The target is the sulfurtransferase complex subunit TusB from a Candidatus Bathyarchaeota archaeon.

Target sequence: MLLVVLGSGEEGERDALLEMIGRGTLLLLVHGACKFAADEGFREEARRRGVKLFALREDLEEGGLLDQKIDCVEVVDYDGWVRLLEGCESVFSWL

Starting minibinder sequence: MKISEEQAKEILRIFEEALLNWTPESRERFERELERFKRENGLKSNDEVADALEEVYRNSPEFRKYKGHGFSAEESVGILAAYLRRRR

Computed backbone of the complex, before any changes:
Amino acid sequence: MLLVVLGSGEEGERDALLEMIGRGTLLLLVHGACKFAADEGFREEARRRGVKLFALREDLEEGGLLDQKIDCVEVVDYDGWVRLLEGCESVFSWL
Amino acid sequence: MKISEEQAKEILRIFEEALLNWTPESRERFERELERFKRENGLKSNDEVADALEEVYRNSPEFRKYKGHGFSAEESVGILAAYLRRRR
């Protein structure tokens, strides 16, 4: 499995990255990218591509998004980030 | 504090570099640097490193502004402390 960490809040970079990934990819949203967890269109496209979504709890809290109902995105803390890191063969970060 | 802000930044930078492209090779390189860091700073365990980093983070407003390789100080300390405590 591949872990991809997206931290850029730029929609163009998000979309370019999403075009390159699919089944077998775990995508962790951090920093400015955590807002994409609340984007229904983005979540549907990731699901269509077979990408599993995660978002960092700390960044969702900072962005005021933790109270929103966010389907199909698993919320993780820093321990959860390390679990993802340990469970994947390789990691690529786009911050 | 058991380590300085400078020493904290040093190990965070090395860890952040490994995180950007995490492979068995980059992980092994980080583990070697971590062992050197513990030796040079008189730290006897990964838990002591984690505690030392968190102490610098709590007690230094200027350190909390640090950013390296796109990671904030909060993220780098949080991730590394979690990593260290899982690998006791």
């Amino acid at each position: 499995m591949l872990l991809v960490v997206l931290g850029s809040g730029e929609e163009g970079e998000r979309d370019a990255l999403l075009e390159m990934i699919g089944r077998g990819t775990l995508l962790l949203l951090v920093h400015g990218a955590c807002k994409f967890a609340a984007d229904e269109g983005f979540r549907e496209e990731a699901r269509r591509r077979g990408v599993k979504l995660f978002a960092l709890r700390e960044d969702l809290e900072e962005g005021g998004l933790l109270d929103q109902k966010i389907d199909c995105v698993e919320v993780v803390d820093y321990d959860g980030w390390v679990r993802l890191l340990e469970g994947c063969e390789s990691v690529f970060s786009w911050l | 504090m058991k380590i300085s802000e400078e020493q904290a930044k040093e190990i965070l930078r090395i860890f952040e570099e490994a995180l950007l492209n995490w492979t068995p090779e980059s992980r092994e390189r980080f583990e070697r640097e971590l062992e050197r860091f513990k030796r040079e700073n008189g730290l006897k365990s990964n838990d002591e490193v984690a505690d030392a980093l968190e102490e610098v983070y709590r007690n230094s407003p200027e350190f909390r502004k640090y950013k390296g390789h796109g990671f904030s100080a909060e993220e780098s300390v949080g991730i590394l402390a979690a990593y260290l405590r899982r690998r006791r």

Binding was never measured, and every structure and effect described here is a computed prediction.

The first candidate carries Leu19Ala + Phe71Tyr. In the starting design, which is the initial reference, binder Leu19 in helix 1 rests against target Leu85 and forms a backbone hydrogen bond with target Ser93, while the loop residue Phe71 contacts target Trp81 and Leu95. The pair is predicted to be deleterious. The binder can no longer be placed reliably on the target. A shorter side chain and an added hydroxyl could each weaken nonpolar packing, but their effects cannot be separated.

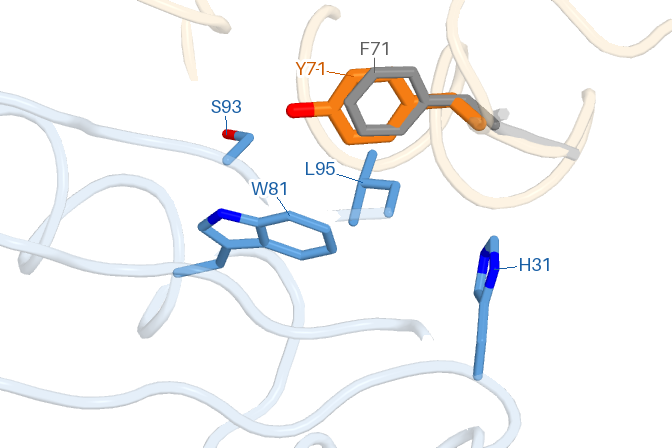
Phe71Tyr with target His31, Trp81, Ser93 and Leu95, showing the old side chain in gray, the new one in orange and target residues in blue. Here and below, any dashes link polar atoms that lie close in one sampled model; the description keeps to bonds found in a majority of the models.

Tyr83Met alters a residue of binder helix 5 that lies against target Val82. Computed binding is essentially unchanged, and the reference stays. Methionine keeps the Val82 contact, suggesting that an aromatic ring is not required. Elsewhere, binder Arg86 loses its salt bridge to target Asp79, and binder Glu74 is no longer close to the like-charged target Glu62.

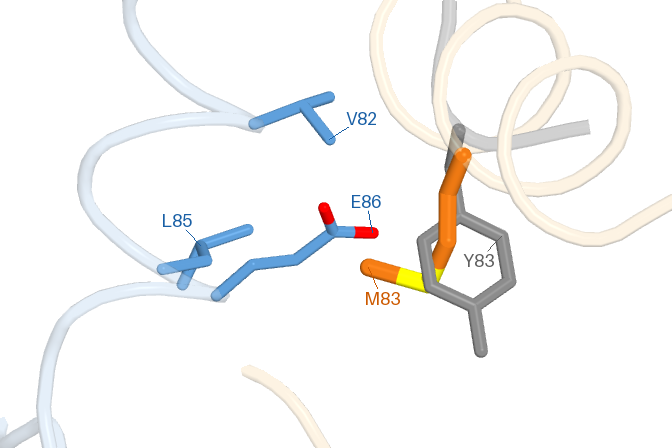
Tyr83Met beside target Val82, Leu85 and Glu86.

Leu20Phe falls in helix 1, where binder Leu20 makes a backbone-to-backbone hydrogen bond with target Ser93. The edit is predicted to be neutral and is not retained. Phenylalanine lies against target Ser93 and Leu95, but the hydrogen bond is absent and binder Ile79 loses contact with target Tyr78. The gains and losses may cancel.

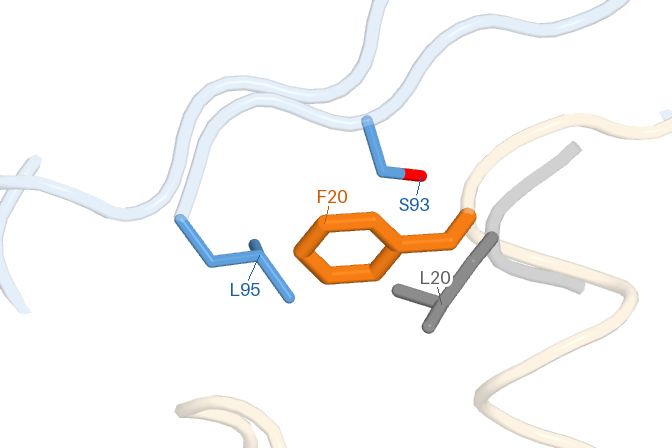
Leu20Phe next to target Ser93 and Leu95.

Arg86Asn replaces a helix 5 arginine that forms salt bridges with target Asp79 and Glu86 and contacts target Val82 and Arg83. This candidate is a poorer predicted binder. Its position on the target is too uncertain for contacts to be assigned. Asparagine is short and uncharged, so it probably cannot substitute for a long cationic side chain between these carboxylates.

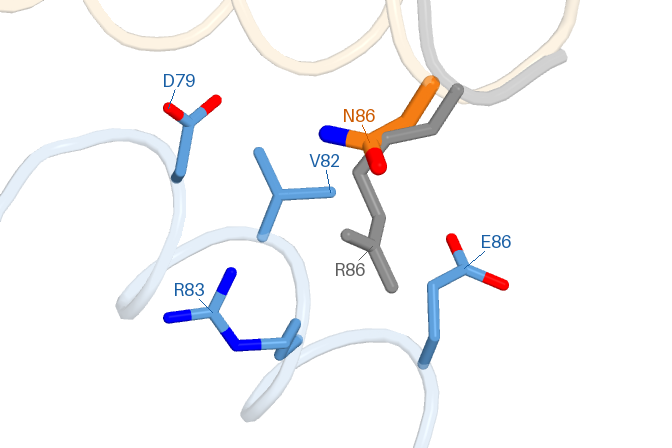
Arg86Asn with target Asp79, Val82, Arg83 and Glu86.

Glu75Thr also lies in helix 5. Binder Glu75 hydrogen-bonds to target His31 and contacts target Tyr78, but its carboxylate sits near that of target Asp59. The modelled interface improves, and the candidate becomes the reference. Threonine preserves the His31 bond and touches target Trp81. The backbone of binder Gly70 now bonds to His31, and binder Ile79 trades target Tyr78 for Val82. Relief of charge repulsion, with the polar contact intact, is a likely explanation.

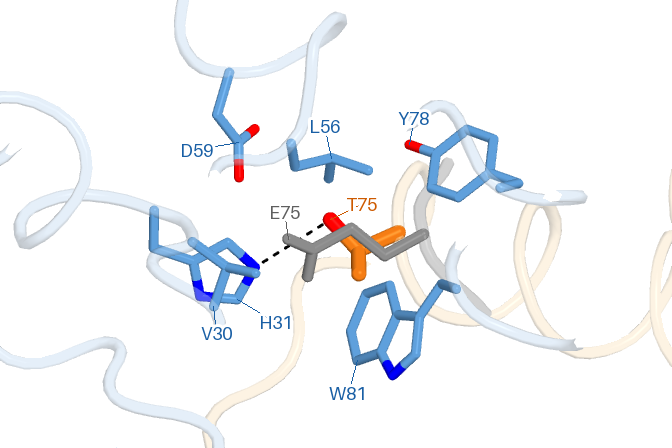
Glu75Thr among target His31, Asp59, Tyr78 and Trp81.

Ala82Tyr enlarges a helix 5 residue whose methyl group meets target Tyr78. Computed binding goes down sharply. The new ring contacts target Tyr78 and Asp79, while binder Ile79 separates from target Val82. The helix may lie too close to the target here to accommodate so much bulk.

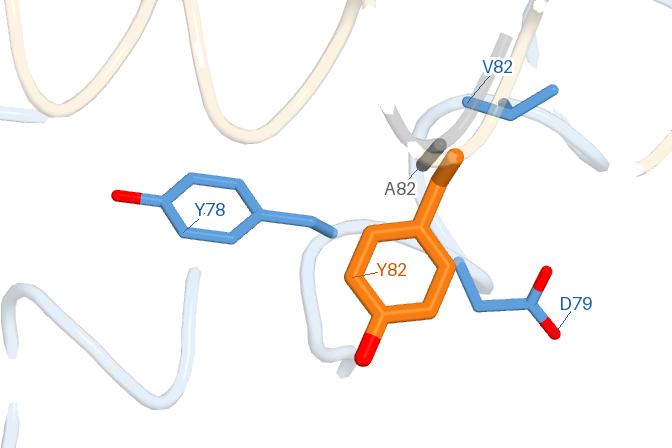
Ala82Tyr near target Tyr78, Asp79 and Val82.

Ala82Asn puts a smaller, polar group at the same site against target Tyr78. It is strongly disfavored by the calculation. Asparagine likewise reaches target Asp79, and binder Ile79 again loses target Val82. The shared pattern suggests limited room at this position, with a possible added cost for burying an amide.

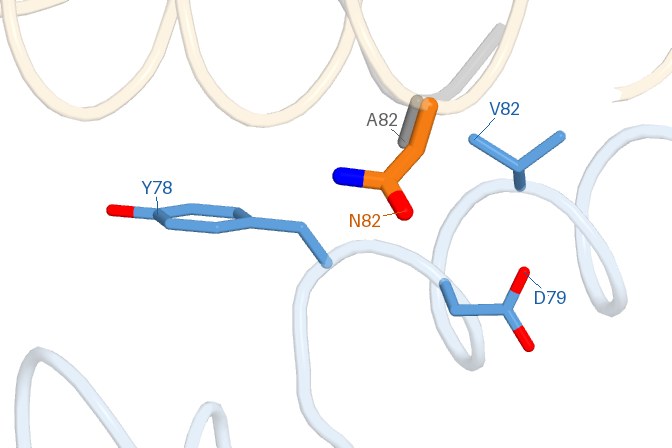
Ala82Asn near target Tyr78, Asp79 and Val82.

Gly70Thr + Phe71Ala changes adjacent residues in the binder loop. In the reference, the Gly70 backbone hydrogen-bonds to target His31, and Phe71 contacts target His31, Trp81 and Leu95. The modelled interface deteriorates markedly. Threonine touches Leu95 but lacks the hydrogen bond, and alanine only grazes His31. Removing the ring probably leaves a hydrophobic patch uncovered, although the loss of glycine's flexibility may also contribute.

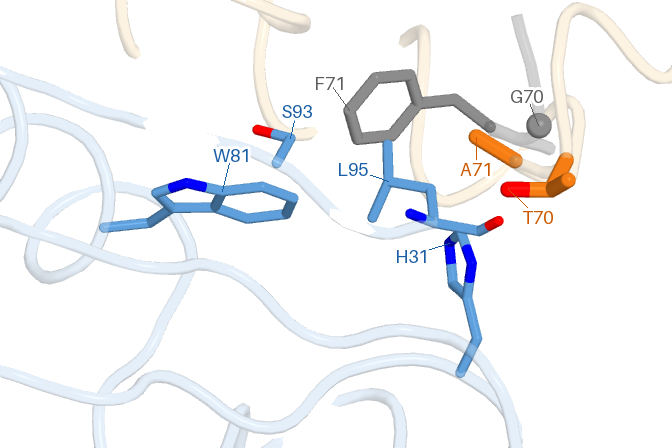
Gly70Thr + Phe71Ala with target His31, Trp81, Ser93 and Leu95.

Thr75Gln + Gly78Ala lengthens two residues in helix 5. Binder Thr75 bonds to target His31 and contacts target Trp81, whereas binder Gly78 makes only slight contact with target Tyr78. The result is a much poorer predicted binder. No dependable binding geometry emerges. Crowding along the helix face is plausible, but this candidate cannot assign it to either edit.

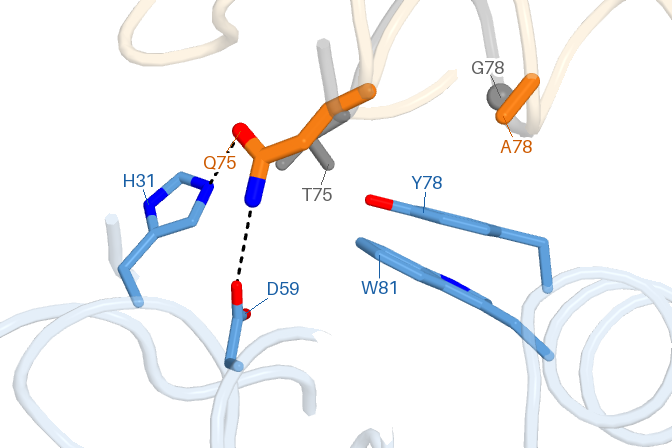
Thr75Gln + Gly78Ala facing target His31, Asp59, Tyr78 and Trp81.

Ile79Leu + Arg87Asn combines an edit in helix 5, where binder Ile79 contacts target Trp81 and Val82, with one in the terminal loop, where binder Arg87 brushes target Glu86. Computed binding goes up, and both edits enter the reference. Leucine retains only the Trp81 contact, and asparagine stays as peripheral as the arginine was. The contacts do not explain the gain, and neither edit can be credited individually.

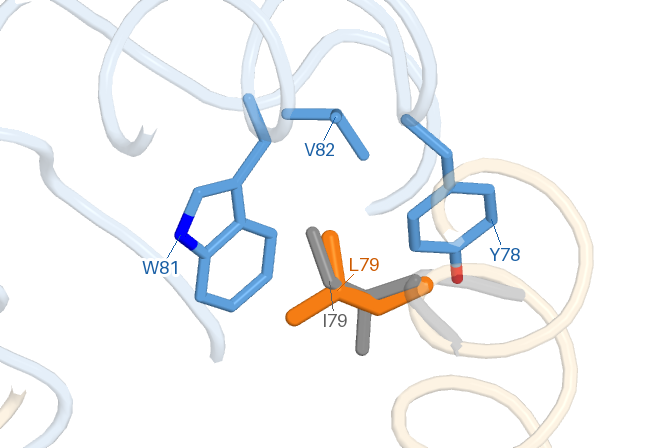
Ile79Leu beside target Tyr78, Trp81 and Val82.

Thr75Asn + Leu79Val revisits two helix 5 positions, both of which contact target Trp81 in the current reference. The pair is favored by the calculation and is carried forward. Asparagine hydrogen-bonds to target His31, Asp59 and Tyr78, valine maintains contact with Trp81, and the backbone of binder Ser72 gains a bond to His31. An amide can both donate and accept hydrogen bonds, which plausibly suits this polar cluster, though the smaller valine may share in the effect.

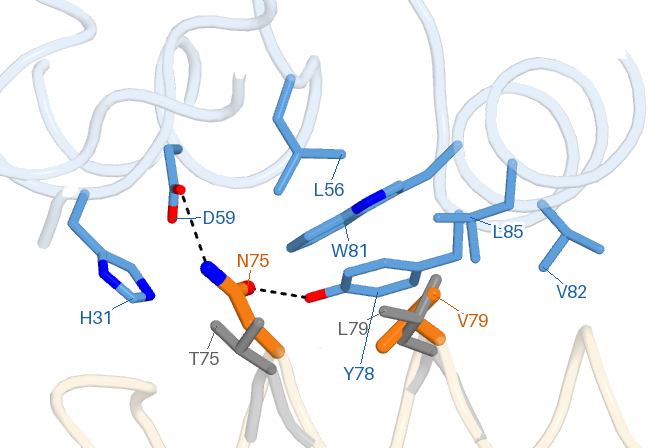
Thr75Asn + Leu79Val with target His31, Asp59, Tyr78, Trp81 and Val82.

The next candidate is Trp22Tyr + Ala82Thr. The binder's loop residue Trp22 contacts target Leu85 and Val91 and pairs its backbone with that of Val91, and binder Ala82 meets target Tyr78. Computed binding holds about level, so the reference is kept. Tyrosine preserves the backbone pairing and exchanges Leu85 for target Ser90, while threonine adds contacts with target Asp79 and Val82. Touching Asp79 therefore does not by itself seem to explain the earlier results at binder position 82. The compact threonine may fit where asparagine and tyrosine do not, unless its partner edit masks a cost.

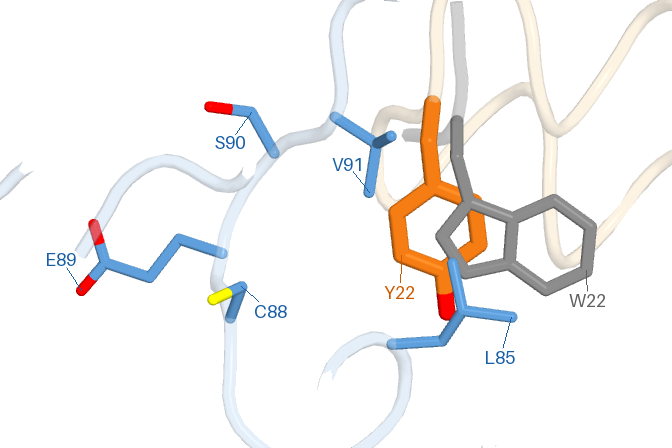
Trp22Tyr alongside target Leu85, Ser90 and Val91.

Ser72Ala + Val79Ile alters the loop serine whose backbone bonds to target His31 and the helix 5 valine that rests on target Trp81. The combination is predicted to be neutral and is not adopted. Isoleucine adds contact with target Val82 and alanine lies against His31, but binder residues 70, 72 and 75 lose their hydrogen bonds to that histidine. Binder Glu74 gains a backbone bond to target Tyr78 while approaching target Asp59. Extra packing may offset the poorer polar contacts.

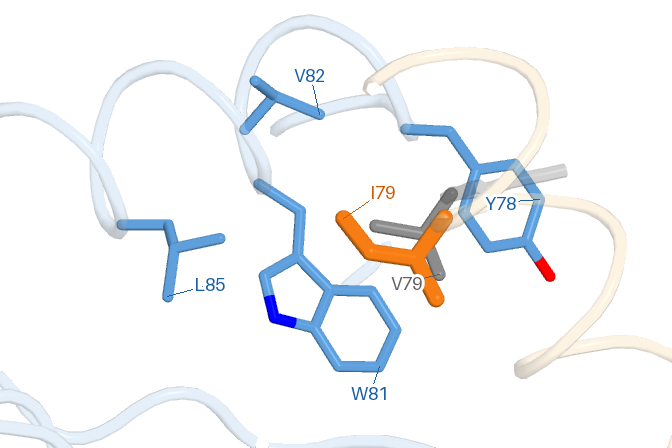
Val79Ile with target Tyr78, Trp81, Val82 and Leu85.

Gly78Ala, now alone, adds a methyl group where binder helix 5 passes lightly over target Tyr78. The edit is predicted to be strongly deleterious. Alanine and binder Val79 both contact the tyrosine, but binder Ala82 loses it, and binder Ser72 loses its bond to target His31. Although alanine generally stabilizes helices better than glycine, even a methyl group appears to disturb the seating of this one.

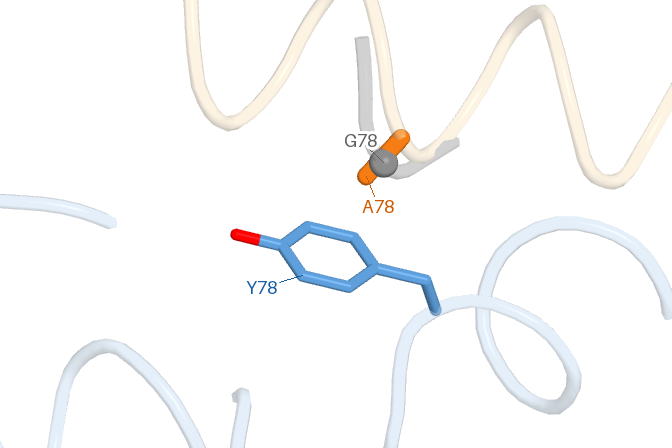
Gly78Ala opposite target Tyr78.

Glu74Lys reverses the charge of a helix 5 residue that sits close to target Glu62. The candidate is a better predicted binder and takes over as the reference. Lysine forms salt bridges with target Asp59 and Glu62, and the residue also hydrogen-bonds to target Tyr78, including through the backbone. Binder Asn75 gains contact with target Trp81. Because this is a single edit, the gain can be assigned to it, most likely through the conversion of repulsion into attraction.

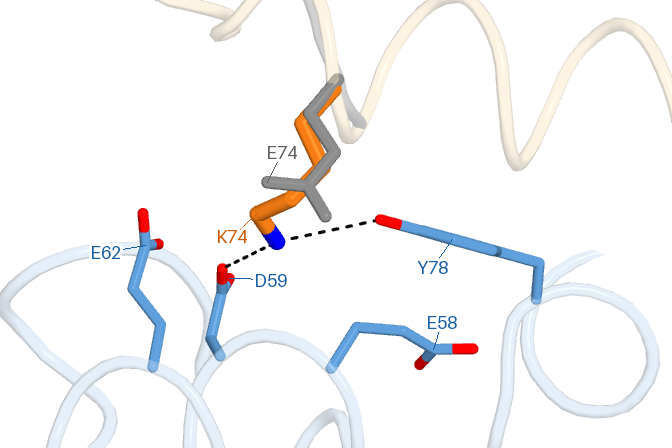
Glu74Lys with target Glu58, Asp59, Glu62 and Tyr78.

Leu19Thr + Arg86Gln introduces neutral polar residues in helices 1 and 5. Binder Leu19 contacts target Leu85 and bonds through the backbone to target Ser93, and binder Arg86 bridges target Asp79 and Glu86. Computed binding goes down. Threonine keeps Leu85 but not the Ser93 bond, and glutamine touches target Val82 and hydrogen-bonds to Asp79 in place of the salt bridges. The result agrees with Arg86Asn in suggesting a need for positive charge, though the helix 1 edit may also contribute.

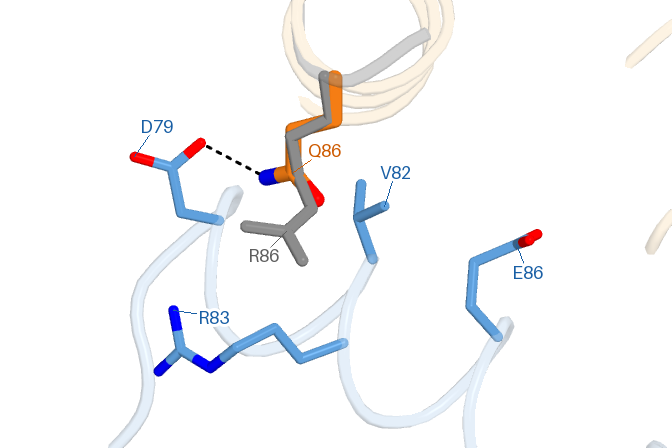
Arg86Gln with target Asp79, Val82, Arg83 and Glu86.

In Gly70Val + Val79Gln, the edited binder residues are the loop glycine, now only loosely touching target His31 and Leu95, and the valine on target Trp81. The calculation heavily disfavors the pair. Val70 contacts Leu95 and forms a backbone bond to His31, and Gln79 meets target Tyr78 and Trp81. Binder Phe71, however, leaves Trp81 and Leu95 for target Val30, binder Phe15 and Leu19 come against Trp81, and binder Leu20 loses its bond to target Ser93. A branched residue in the loop, an amide in a nonpolar site, or both may drive this rearrangement.

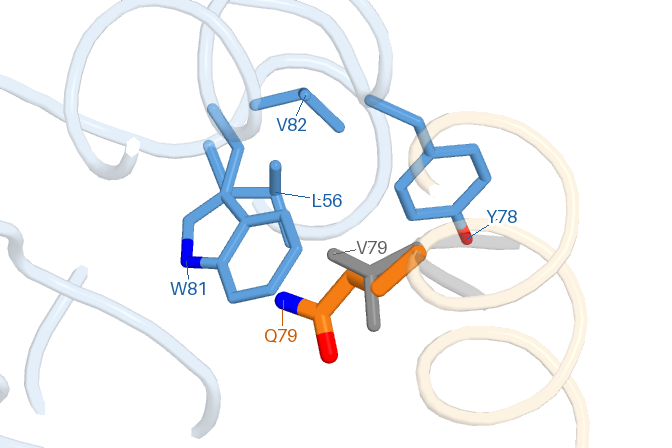
Val79Gln among target Leu56, Tyr78, Trp81 and Val82.

Trp22Leu + Phe71His replaces two aromatic loop residues of the binder. Trp22 covers target Leu85 and Val91 and pairs with the Val91 backbone, while Phe71 contacts target His31, Trp81 and Leu95. The modelled interface deteriorates. Leucine retains only packing against Val91, whereas histidine stays on Trp81 and Leu95 and hydrogen-bonds to His31. Backbone bonds from binder Leu20, Ser72 and Lys74 also disappear. The large nonpolar rings may help hold neighboring segments in place, though their separate roles are unresolved.

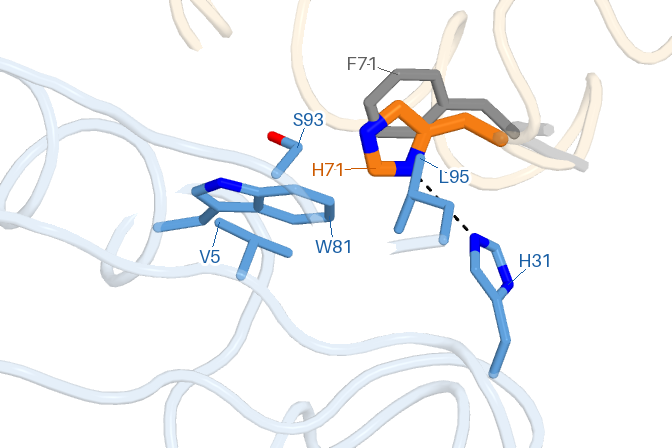
Phe71His with target His31, Trp81, Ser93 and Leu95.

Gly78Ala is applied to the reference containing Lys74, in which the binder glycine still only skims target Tyr78. The edit again yields a poorer predicted binder, by a smaller margin than before. Alanine presses against the tyrosine, and binder Lys74 loses its backbone bond to it. A penalty in both backgrounds supports the inference that this site has little room for a side chain.

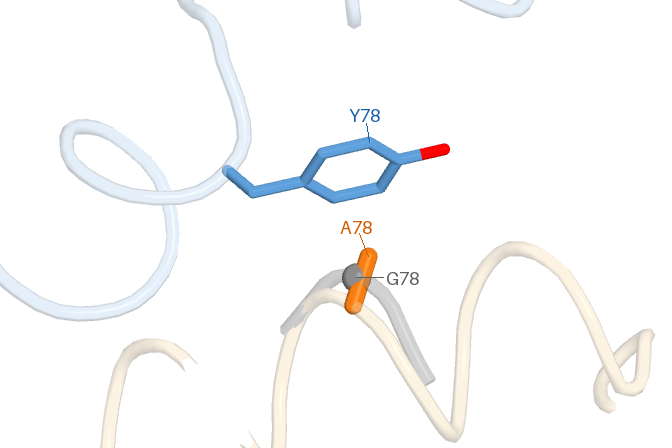
Gly78Ala against target Tyr78 in the Lys74 background.

The best design overall is the Glu74Lys candidate, which differs from the start by Glu74Lys + Glu75Asn + Ile79Val + Arg87Asn. It is a far better predicted binder than the starting design, and its interface is modelled with confidence.

Final sequence: MKISEEQAKEILRIFEEALLNWTPESRERFERELERFKRENGLKSNDEVADALEEVYRNSPEFRKYKGHGFSAKNSVGVLAAYLRRNR

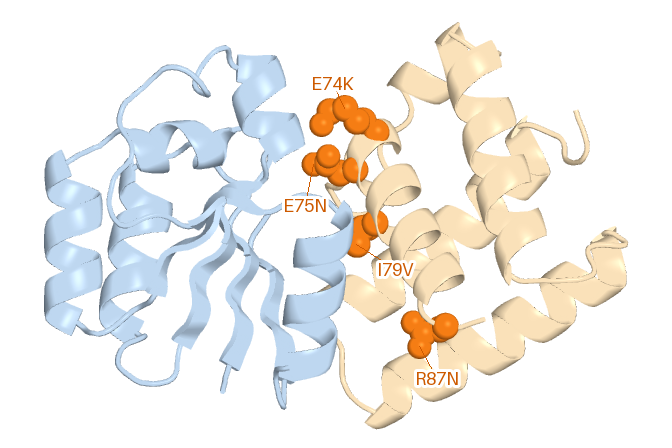
The final complex, with the target in pale blue, the binder in pale orange and the side chains that differ from the start as orange spheres.

The predictions favor a binder whose helix 5 complements the target's acidic residues. Lysine at binder position 74 pairs with target Asp59 and Glu62, and arginine at binder position 86 pairs with target Asp79 and Glu86. Binder position 75 suits a short, uncharged hydrogen-bonding residue, with asparagine linking target His31, Asp59 and Tyr78. Glutamate at 74 or 75 and a neutral amide at 86 are disfavored.

The nonpolar part of the interface centers on target Trp81, Val82, Leu85, Val91 and Leu95. Here the predictions favor phenylalanine at binder position 71, an aliphatic residue such as valine at 79, leucine at 19 and a large aromatic residue at 22, although this evidence comes from paired edits. The backbone hydrogen bonds from binder residues 19, 20 and 22 to target Ser93 and Val91 persist in the best design. Binder positions 20 and 83 accept the other hydrophobic residues tried, without predicted gain.

Close to target Tyr78, the calculation favors small residues: glycine at binder position 78 and alanine, or possibly threonine, at 82. Alanine at 78 and asparagine or tyrosine at 82 are best avoided, even though they add contacts of their own. Glycine is also the safer choice at binder position 70, since both candidates that replace it, each with a second edit, are much poorer predicted binders.